# Antibody Fv variants against beta-hydroxyacyl-ACP dehydratase

Target, beta-hydroxyacyl-ACP dehydratase: MEFTIAHDHPCLPGHFPGRPLVPGVVILERVVEAAEAAGAAPGTCWQWPQVKFLQPLLPGQTARIELDRDGRRWRFRVLHDGTPLASGELKAGGT

Starting Fv, numbered sequentially along VH and along VL: VH: EVQLVESGGGLVQPGGSLRLSCAASGFSINDYQIHWVRQAPGKGLEWVGWIDAARDKADYADSVKGRFTISADTSKNTAYLQMNSLRAEDTAVYYCAREKRFYLPLDYWGQGTLVTVSS VL: DIQMTQSPSSLSASVGDRVTITCRASQDVSEYLAWYQQKPGKAPKLLIYSADSLESGVPSRFSGSGSGTDFTLTISSLQPEDFATYYCQQLLVAPRTFGQGTKVEIK

Predicted structure:
Amino acid sequence: MEFTIAHDHPCLPGHFPGRPLVPGVVILERVVEAAEAAGAAPGTCWQWPQVKFLQPLLPGQTARIELDRDGRRWRFRVLHDGTPLASGELKAGGT
Amino acid sequence: EVQLVESGGGLVQPGGSLRLSCAASGFSINDYQIHWVRQAPGKGLEWVGWIDAARDKADYADSVKGRFTISADTSKNTAYLQMNSLRAEDTAVYYCAREKRFYLPLDYWGQGTLVTVSS
Amino acid sequence: DIQMTQSPSSLSASVGDRVTITCRASQDVSEYLAWYQQKPGKAPKLLIYSADSLESGVPSRFSGSGSGTDFTLTISSLQPEDFATYYCQQLLVAPRTFGQGTKVEIK
Repeated sequence: MEFTIAHDHPCLPGHFPGRPLVPGVVILERVVEAAEAAGAAPGTCWQWPQVKFLQPLLPGQTARIELDRDGRRWRFRVLHDGTPLASGELKAGGT
Repeated sequence: EVQLVESGGGLVQPGGSLRLSCAASGFSINDYQIHWVRQAPGKGLEWVGWIDAARDKADYADSVKGRFTISADTSKNTAYLQMNSLRAEDTAVYYCAREKRFYLPLDYWGQGTLVTVSS
Repeated sequence: DIQMTQSPSSLSASVGDRVTITCRASQDVSEYLAWYQQKPGKAPKLLIYSADSLESGVPSRFSGSGSGTDFTLTISSLQPEDFATYYCQQLLVAPRTFGQGTKVEIK
């Protein structure tokens, strides 16, 4: 799954005037969307055992999400031009 | 079976040009990024650059930027390294290698092709 | 660019020895580090990825550890086929730089 956050996206105001960055929570929302597209049940309650943000994602940059599923555990990486921007795990859990 | 085979190496004069080929089999280069790595005689490994064929994107080490171009022909399942304005310090064995999906290291390598830049 | 410095540059060891090679990054590379083995006249072979994950088909006497800037490759009991040159590579940013190599020789 690929995504780009437009320069006029509602998440950007207040995220560093003069130097907008895509908030980490927006990136993680896209990871959940990718997991759902790859077969995860809609409405899954996700746990995030590990999340690491390695470099910022700027508006207009295209990011790619890669997933590696092992049962209820998913590993993810988010990349721009082959450079890792974020990585971690998400786990399908109960309430 | 995953395999990469480099070809096109040889002797070339300084300032000359040479094109290397990296023929892949057992996988599609549209699904995996291809890297070029070189090794001067008796020296260590030096990353040269890479291509993401699916996105038509490439990047290069500063030592070759502007002189080398990496391209791909997915219909032939082959990546290319176009080397222009060659210098003596470009003398090396040139490897192509496949990036392991998700994890990023170079999991399969070709056997290399020698490029000698000499008067 | 991130500089990768290996220590030692070379070492001599006997079959059965425990060998430790270190790799230091000039900047934090998290777990984005690989180790390769290269024998004379051959292409490098992947041993370890993600700092500590063993590549399929690689003997279990090889192990990796570390995160951030300091990384270690360990061979628990050196075998005759392990005499080679070993390289680390950071995988976080381009250029994806290699260490200068560590040559492991027979004593």

Every structure and effect described here was computed by prediction, and none was measured.

## 1. VL V93L

The predicted outcome of VL V93L was a gain in binding. In CDR-L3, both valine and leucine only grazed target Gln55 and Thr83, while elsewhere VH Tyr103 lost a hydrogen bond to target Arg75. These contacts did not explain the gain. The mutant became the parent sequence.

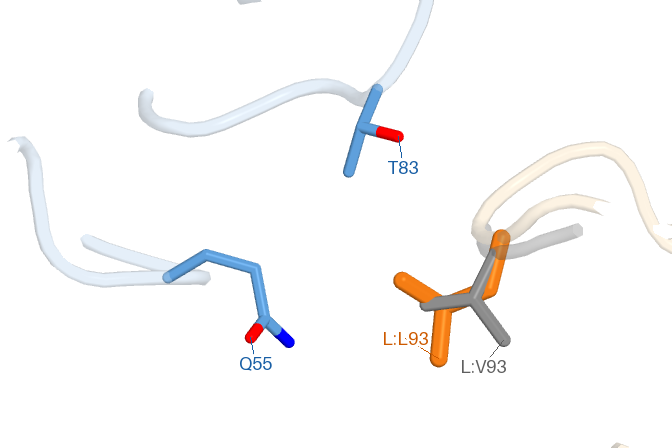
VL V93L, with the old side chain gray, the new one orange, and target Gln55 and Thr83 blue. Dashes in these pictures mark polar contacts in a single prediction; some don't hold up in repeat predictions, and the text doesn't count them.

## 2. VH F102I

Against the parent sequence, VH F102I was predicted to make a far poorer binder. Phe102 in CDR-H3 had lain across two target strands, Glu66 to Asp68 and Arg75 to Arg77. The mutant could not be placed reliably, perhaps because a branched side chain could not replace the broad ring. Phe102 stayed.

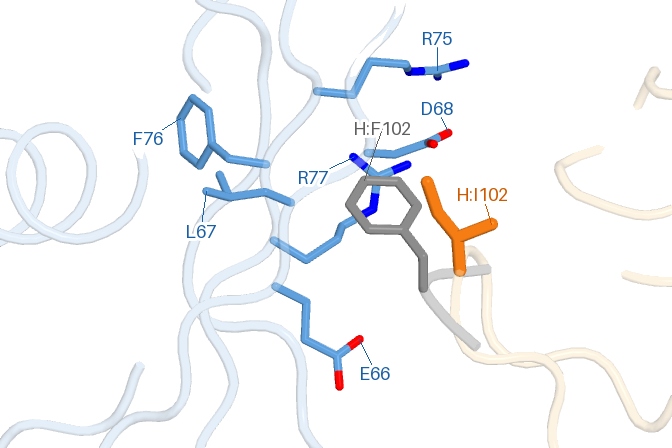
VH F102I laid onto the earlier pose, near target Glu66 to Asp68 and Arg75 to Arg77.

## 3. VL Y32F

VL Y32F gave a better predicted binder. Tyr32 in CDR-L1 had rested against target Leu54, Arg77 and Pro84 and hydrogen-bonded to Arg77 and Ser87. Phenylalanine kept the packing without those bonds, suggesting that the hydroxyl had not repaid the cost of leaving water. The substitution was carried forward.

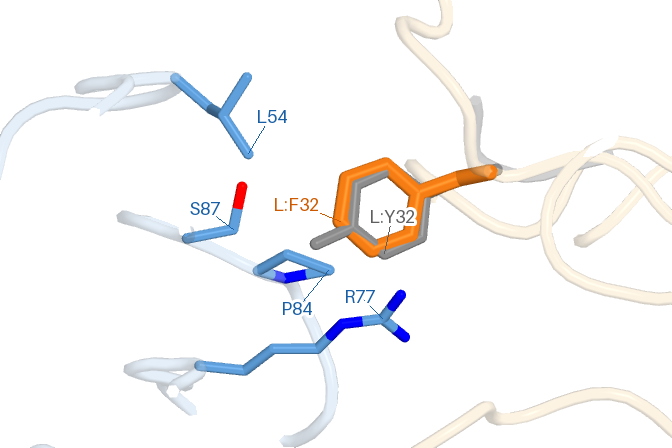
VL Y32F with target Leu54, Arg77, Pro84 and Ser87.

## 4. VH R55D

VH R55D was expected to bind far more loosely than the parent sequence. Arg55 in CDR-H2 had formed a salt bridge with target Glu2 and packed against target Arg64 despite their like charges. Aspartate yielded no dependable binding pose, plausibly because it turned attraction to Glu2 into repulsion. It was dropped.

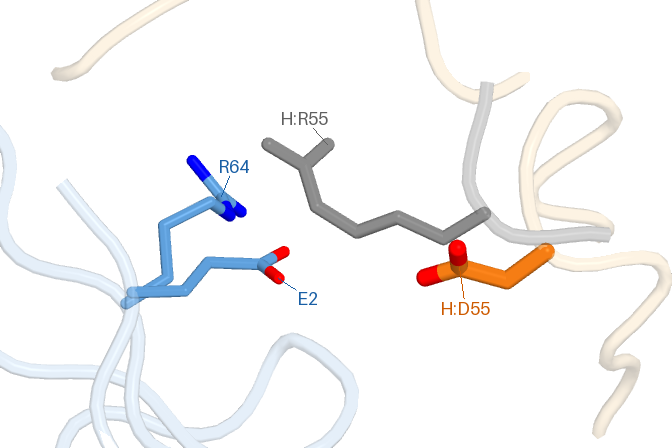
VH R55D with target Glu2 and Arg64.

## 5. VH F102L

The computed result of VH F102L was a loss of binding. Leucine touched the same target strand residues as phenylalanine, kept the backbone hydrogen bond to target Arg77 and added one to Glu66. The contacts alone did not explain the loss, though a flat ring may have covered the strands more closely. Phe102 was retained.

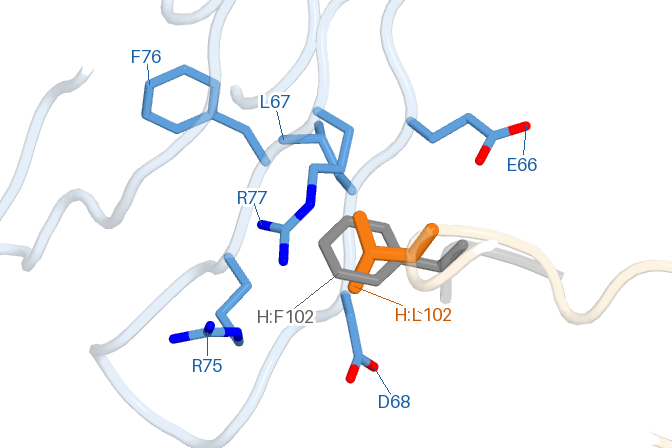
VH F102L with target Glu66 to Asp68 and Arg75 to Arg77.

## 6. VL A94F

Compared with the parent sequence, VL A94F was predicted to make a better binder. Ala94 in CDR-L3 had made no consistent contact, whereas phenylalanine reached Gly82 in a target loop. Glycine leaves its backbone exposed, which probably gave the ring a surface to rest on. Phe94 joined the parent sequence.

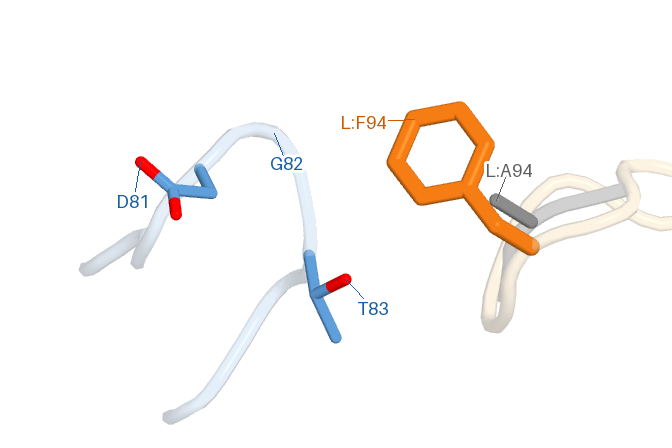
VL A94F with target Asp81, Gly82 and Thr83.

## 7. VL F32Q

VL F32Q produced a much worse binder in the prediction. Glutamine hydrogen-bonded to target Arg77 but gave up the ring's packing against Leu54, Arg77 and Pro84, and VL Leu92 also lost contact with target Pro84. As with tyrosine, polar bonding seemed to matter less here than nonpolar coverage. Phe32 stayed.

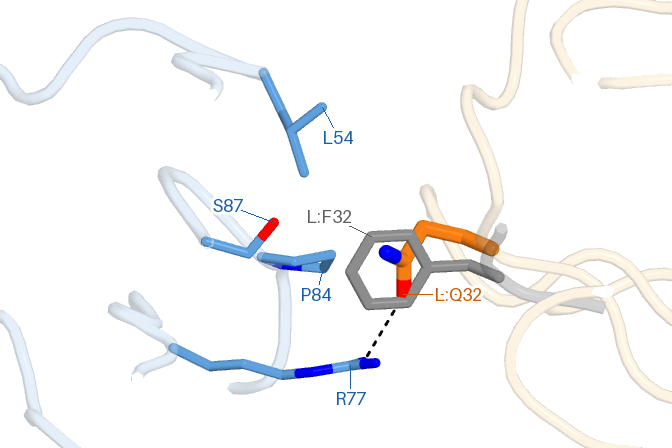
VL F32Q with target Leu54, Arg77, Pro84 and Ser87.

## 8. VL L92F

The prediction flagged VL L92F as probably looser than the parent sequence. Leu92 in CDR-L3 had touched target Leu54 and Pro84, and phenylalanine kept Leu54 but exchanged Pro84 for Gln55. Trading a nonpolar proline surface for a polar neighbour may have been the cost of the larger ring. Leu92 was kept.

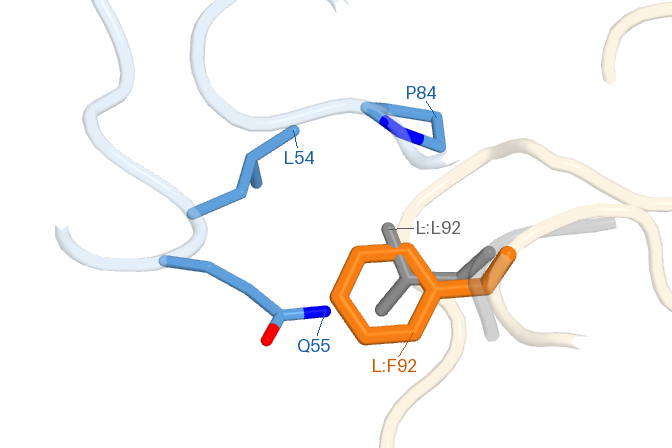
VL L92F with target Leu54, Gln55 and Pro84.

## 9. VH R55N

The modelled outcome of VH R55N was a large loss of binding. Short, neutral asparagine only brushed target Glu2, losing both the salt bridge and the packing against target Arg64. Removing arginine thus appeared costly even without introducing a negative charge. The parent sequence stood.

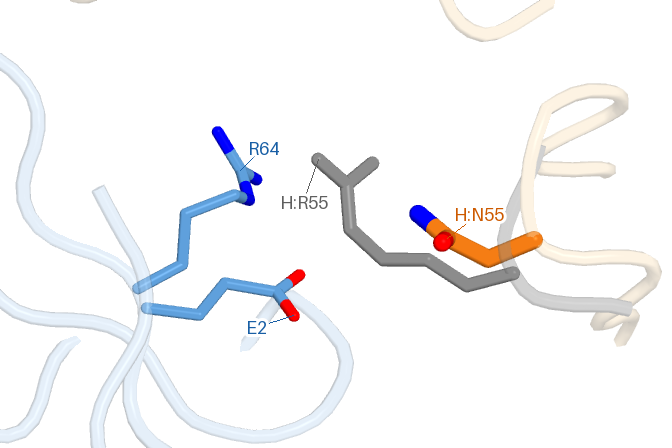
VH R55N with target Glu2 and Arg64.

## 10. VL S30D

Relative to the parent sequence, VL S30D was predicted to leave binding about the same. Ser30 in CDR-L1 had hydrogen-bonded to target Lys52, while aspartate formed a salt bridge with it and packed against both Lys52 and Leu54. The cost of stripping water from the charges may have cancelled their attraction. Ser30 remained.

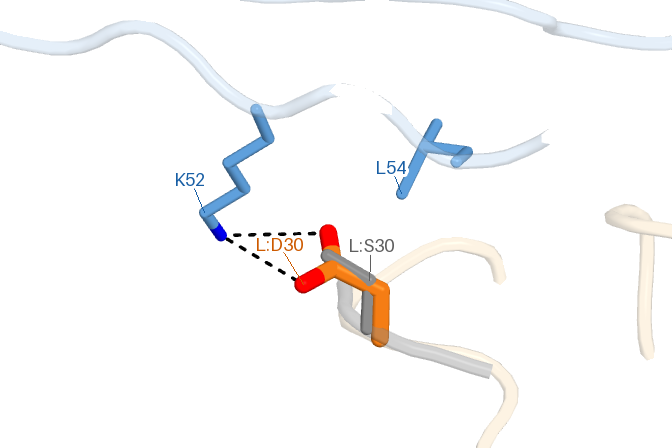
VL S30D with target Lys52 and Leu54.

## 11. VH R55F

VH R55F gave a far worse predicted binder. The ring lay against target Glu2 and Arg64 but could not form the salt bridge to Glu2. A new bridge from VH Asp52 to target Arg64 did not compensate, so bulk seemed a poor replacement for arginine's charge. The mutant was set aside.

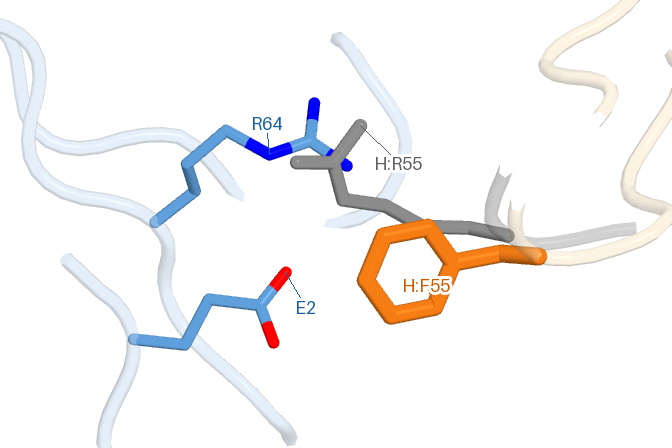
VH R55F with target Glu2 and Arg64.

## 12. VH R55Y

VH R55Y was expected to bind much more loosely than the parent sequence. No trustworthy pose emerged, so its contacts could not be read. Tyrosine offered a hydroxyl but no positive charge for target Glu2, consistent with a need for that salt bridge. Arg55 stayed.

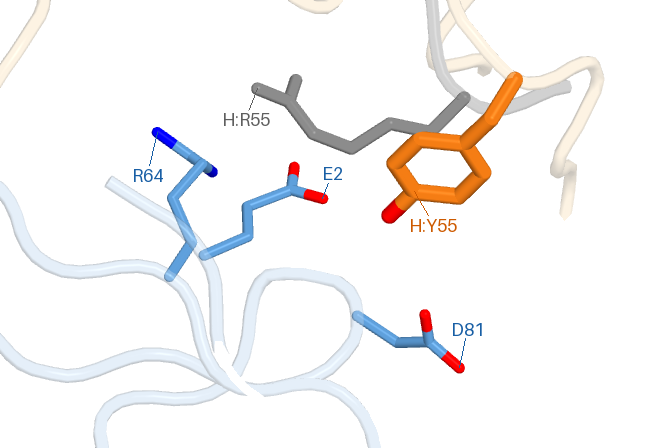
VH R55Y laid onto the earlier pose, near target Glu2, Arg64 and Asp81.

## 13. VH Y103L

The predicted effect of VH Y103L was a large loss of binding. Tyr103 in CDR-H3 had hydrogen-bonded to target Asp68, whereas leucine merely skimmed target Arg75 and Arg77. This tyrosine's hydrogen bond may have mattered, although the substitution removed ring and hydroxyl together and could not separate their roles. Tyr103 was retained.

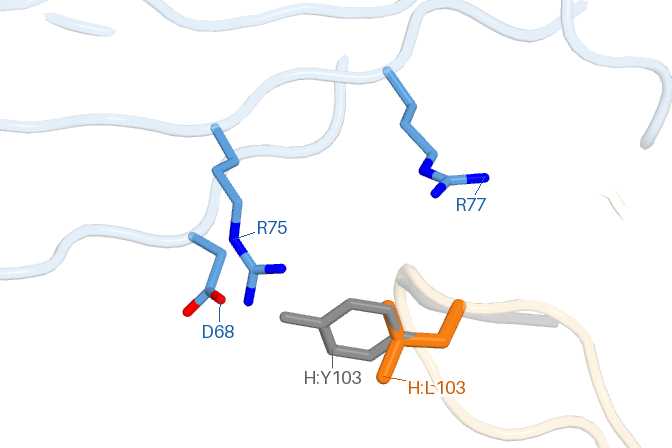
VH Y103L with target Asp68, Arg75 and Arg77.

## 14. VL F94T

Against the parent sequence, VL F94T was predicted to make a poorer binder. Threonine lost the ring's contact with target Gly82 and, like alanine before it, found no lasting partner. Both small residues apparently fell short of the target loop. Phe94 was kept.

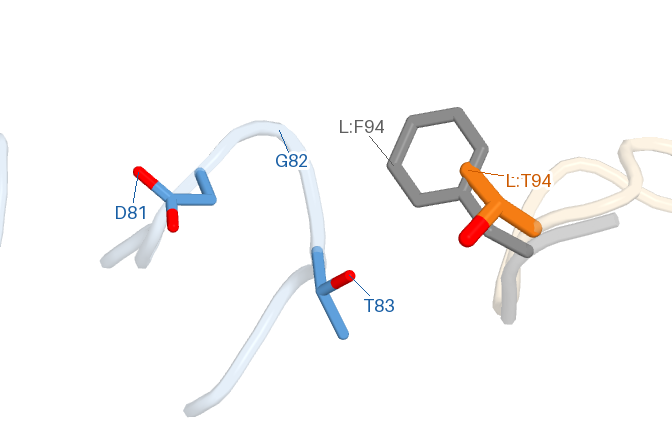
VL F94T with target Asp81, Gly82 and Thr83.

## 15. VH R101S

VH R101S yielded a much worse binder in the prediction. Arg101 in CDR-H3 had no persistent target contact, and the mutant's placement was uncertain, so contacts offered no explanation. Arginine may have supported the loop's shape or supplied favorable charge at a distance. It was left in place.

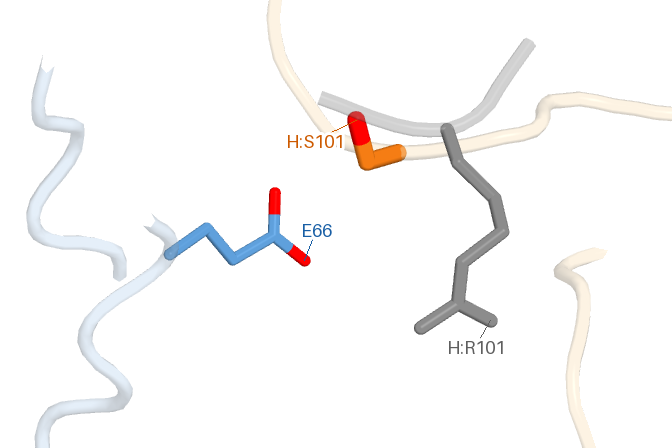
VH R101S laid onto the earlier pose, near target Glu66.

## 16. VH R55D

VH R55D, now made in a parent sequence carrying VL Phe94, was again predicted to bind far more loosely. This time a pose was obtained, with aspartate close to target Glu2. Two negative charges stood where the salt bridge had been, supporting the earlier inference of repulsion. The substitution was again dropped.

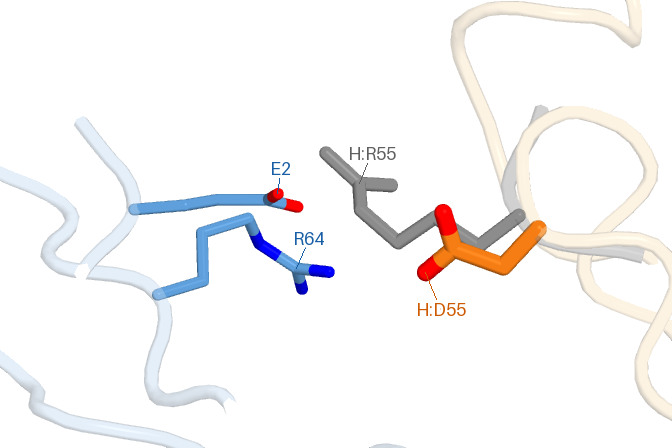
VH R55D beside target Glu2 and Arg64.

## 17. VL F32M

The computed outcome of VL F32M was a loss of binding. Methionine still packed against target Arg77 and Pro84 but missed Leu54, and VL Leu92 lost its contact with target Pro84. The loss was milder than with glutamine, suggesting that a flexible nonpolar chain partly replaced the ring. Phe32 remained.

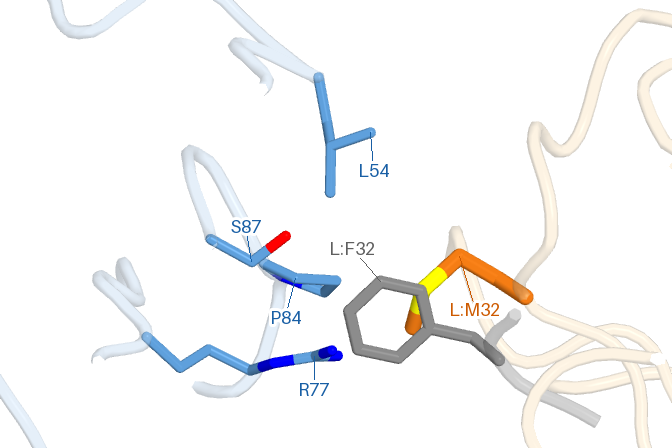
VL F32M with target Leu54, Arg77, Pro84 and Ser87.

## 18. VL S50E

Compared with the parent sequence, VL S50E was predicted to leave binding essentially unchanged. Ser50 in CDR-L2 had scarcely reached target Arg77, while glutamate formed salt bridges with both Arg75 and Arg77. As at VL position 30, new charge pairs may only have replaced equally good interactions with water. Ser50 was kept.

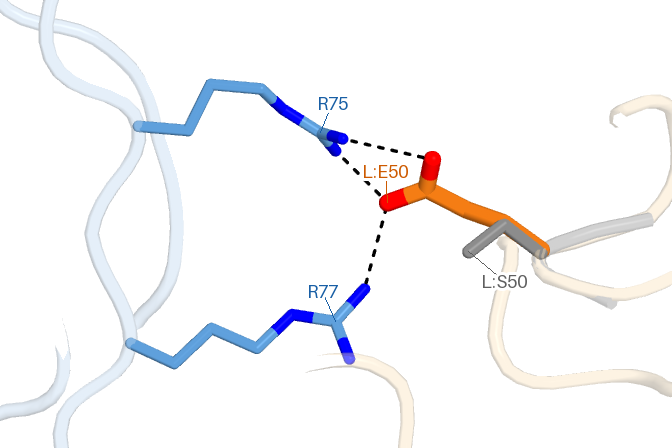
VL S50E with target Arg75 and Arg77.

## What the predictions favored

The best design overall carried VL Y32F, V93L and A94F: VH: EVQLVESGGGLVQPGGSLRLSCAASGFSINDYQIHWVRQAPGKGLEWVGWIDAARDKADYADSVKGRFTISADTSKNTAYLQMNSLRAEDTAVYYCAREKRFYLPLDYWGQGTLVTVSS VL: DIQMTQSPSSLSASVGDRVTITCRASQDVSEFLAWYQQKPGKAPKLLIYSADSLESGVPSRFSGSGSGTDFTLTISSLQPEDFATYYCQQLLLFPRTFGQGTKVEIK

It ranked far above the starting Fv in predicted binding, and its interface was modelled with moderate confidence.

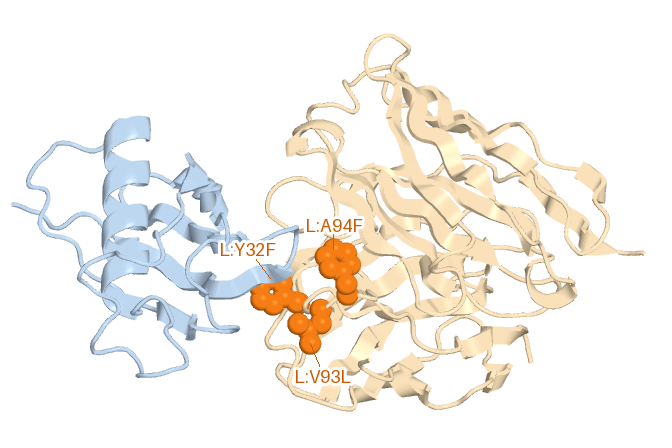
The whole final complex, with the target pale blue, the binder pale orange and side chains that differ from the start as orange spheres.

In VH, the predictions favored arginine at position 55, long and positive enough to pair with target Glu2. They also favored the flat ring of Phe102 across the target strands, Tyr103 reaching target Asp68, and Arg101 despite its lack of a stable contact.

In VL, they favored nonpolar packing: Phe32 against target Leu54, Arg77 and Pro84, Leu92 against target Leu54 and Pro84, and Phe94 over target Gly82. Leu93, which rested on target Gln55 in the final model, was preferred to valine. VH Trp50, VH Lys57 and VL Arg96 also engaged the target loop at Asp81 and Gly82, and VL Glu31 paired with target Lys52, but these positions were not varied.

The predictions disfavored acidic or neutral replacements for VH Arg55, nonaromatic replacements for the rings at VH 102 and 103 and VL 32 and 94, and a bulkier ring at VL 92. Extra salt bridges from VL 30 or 50 brought no clear benefit. Overall, they favored preserving the VH contacts while fitting nonpolar VL side chains to the target loops around Leu54, Gly82 and Pro84.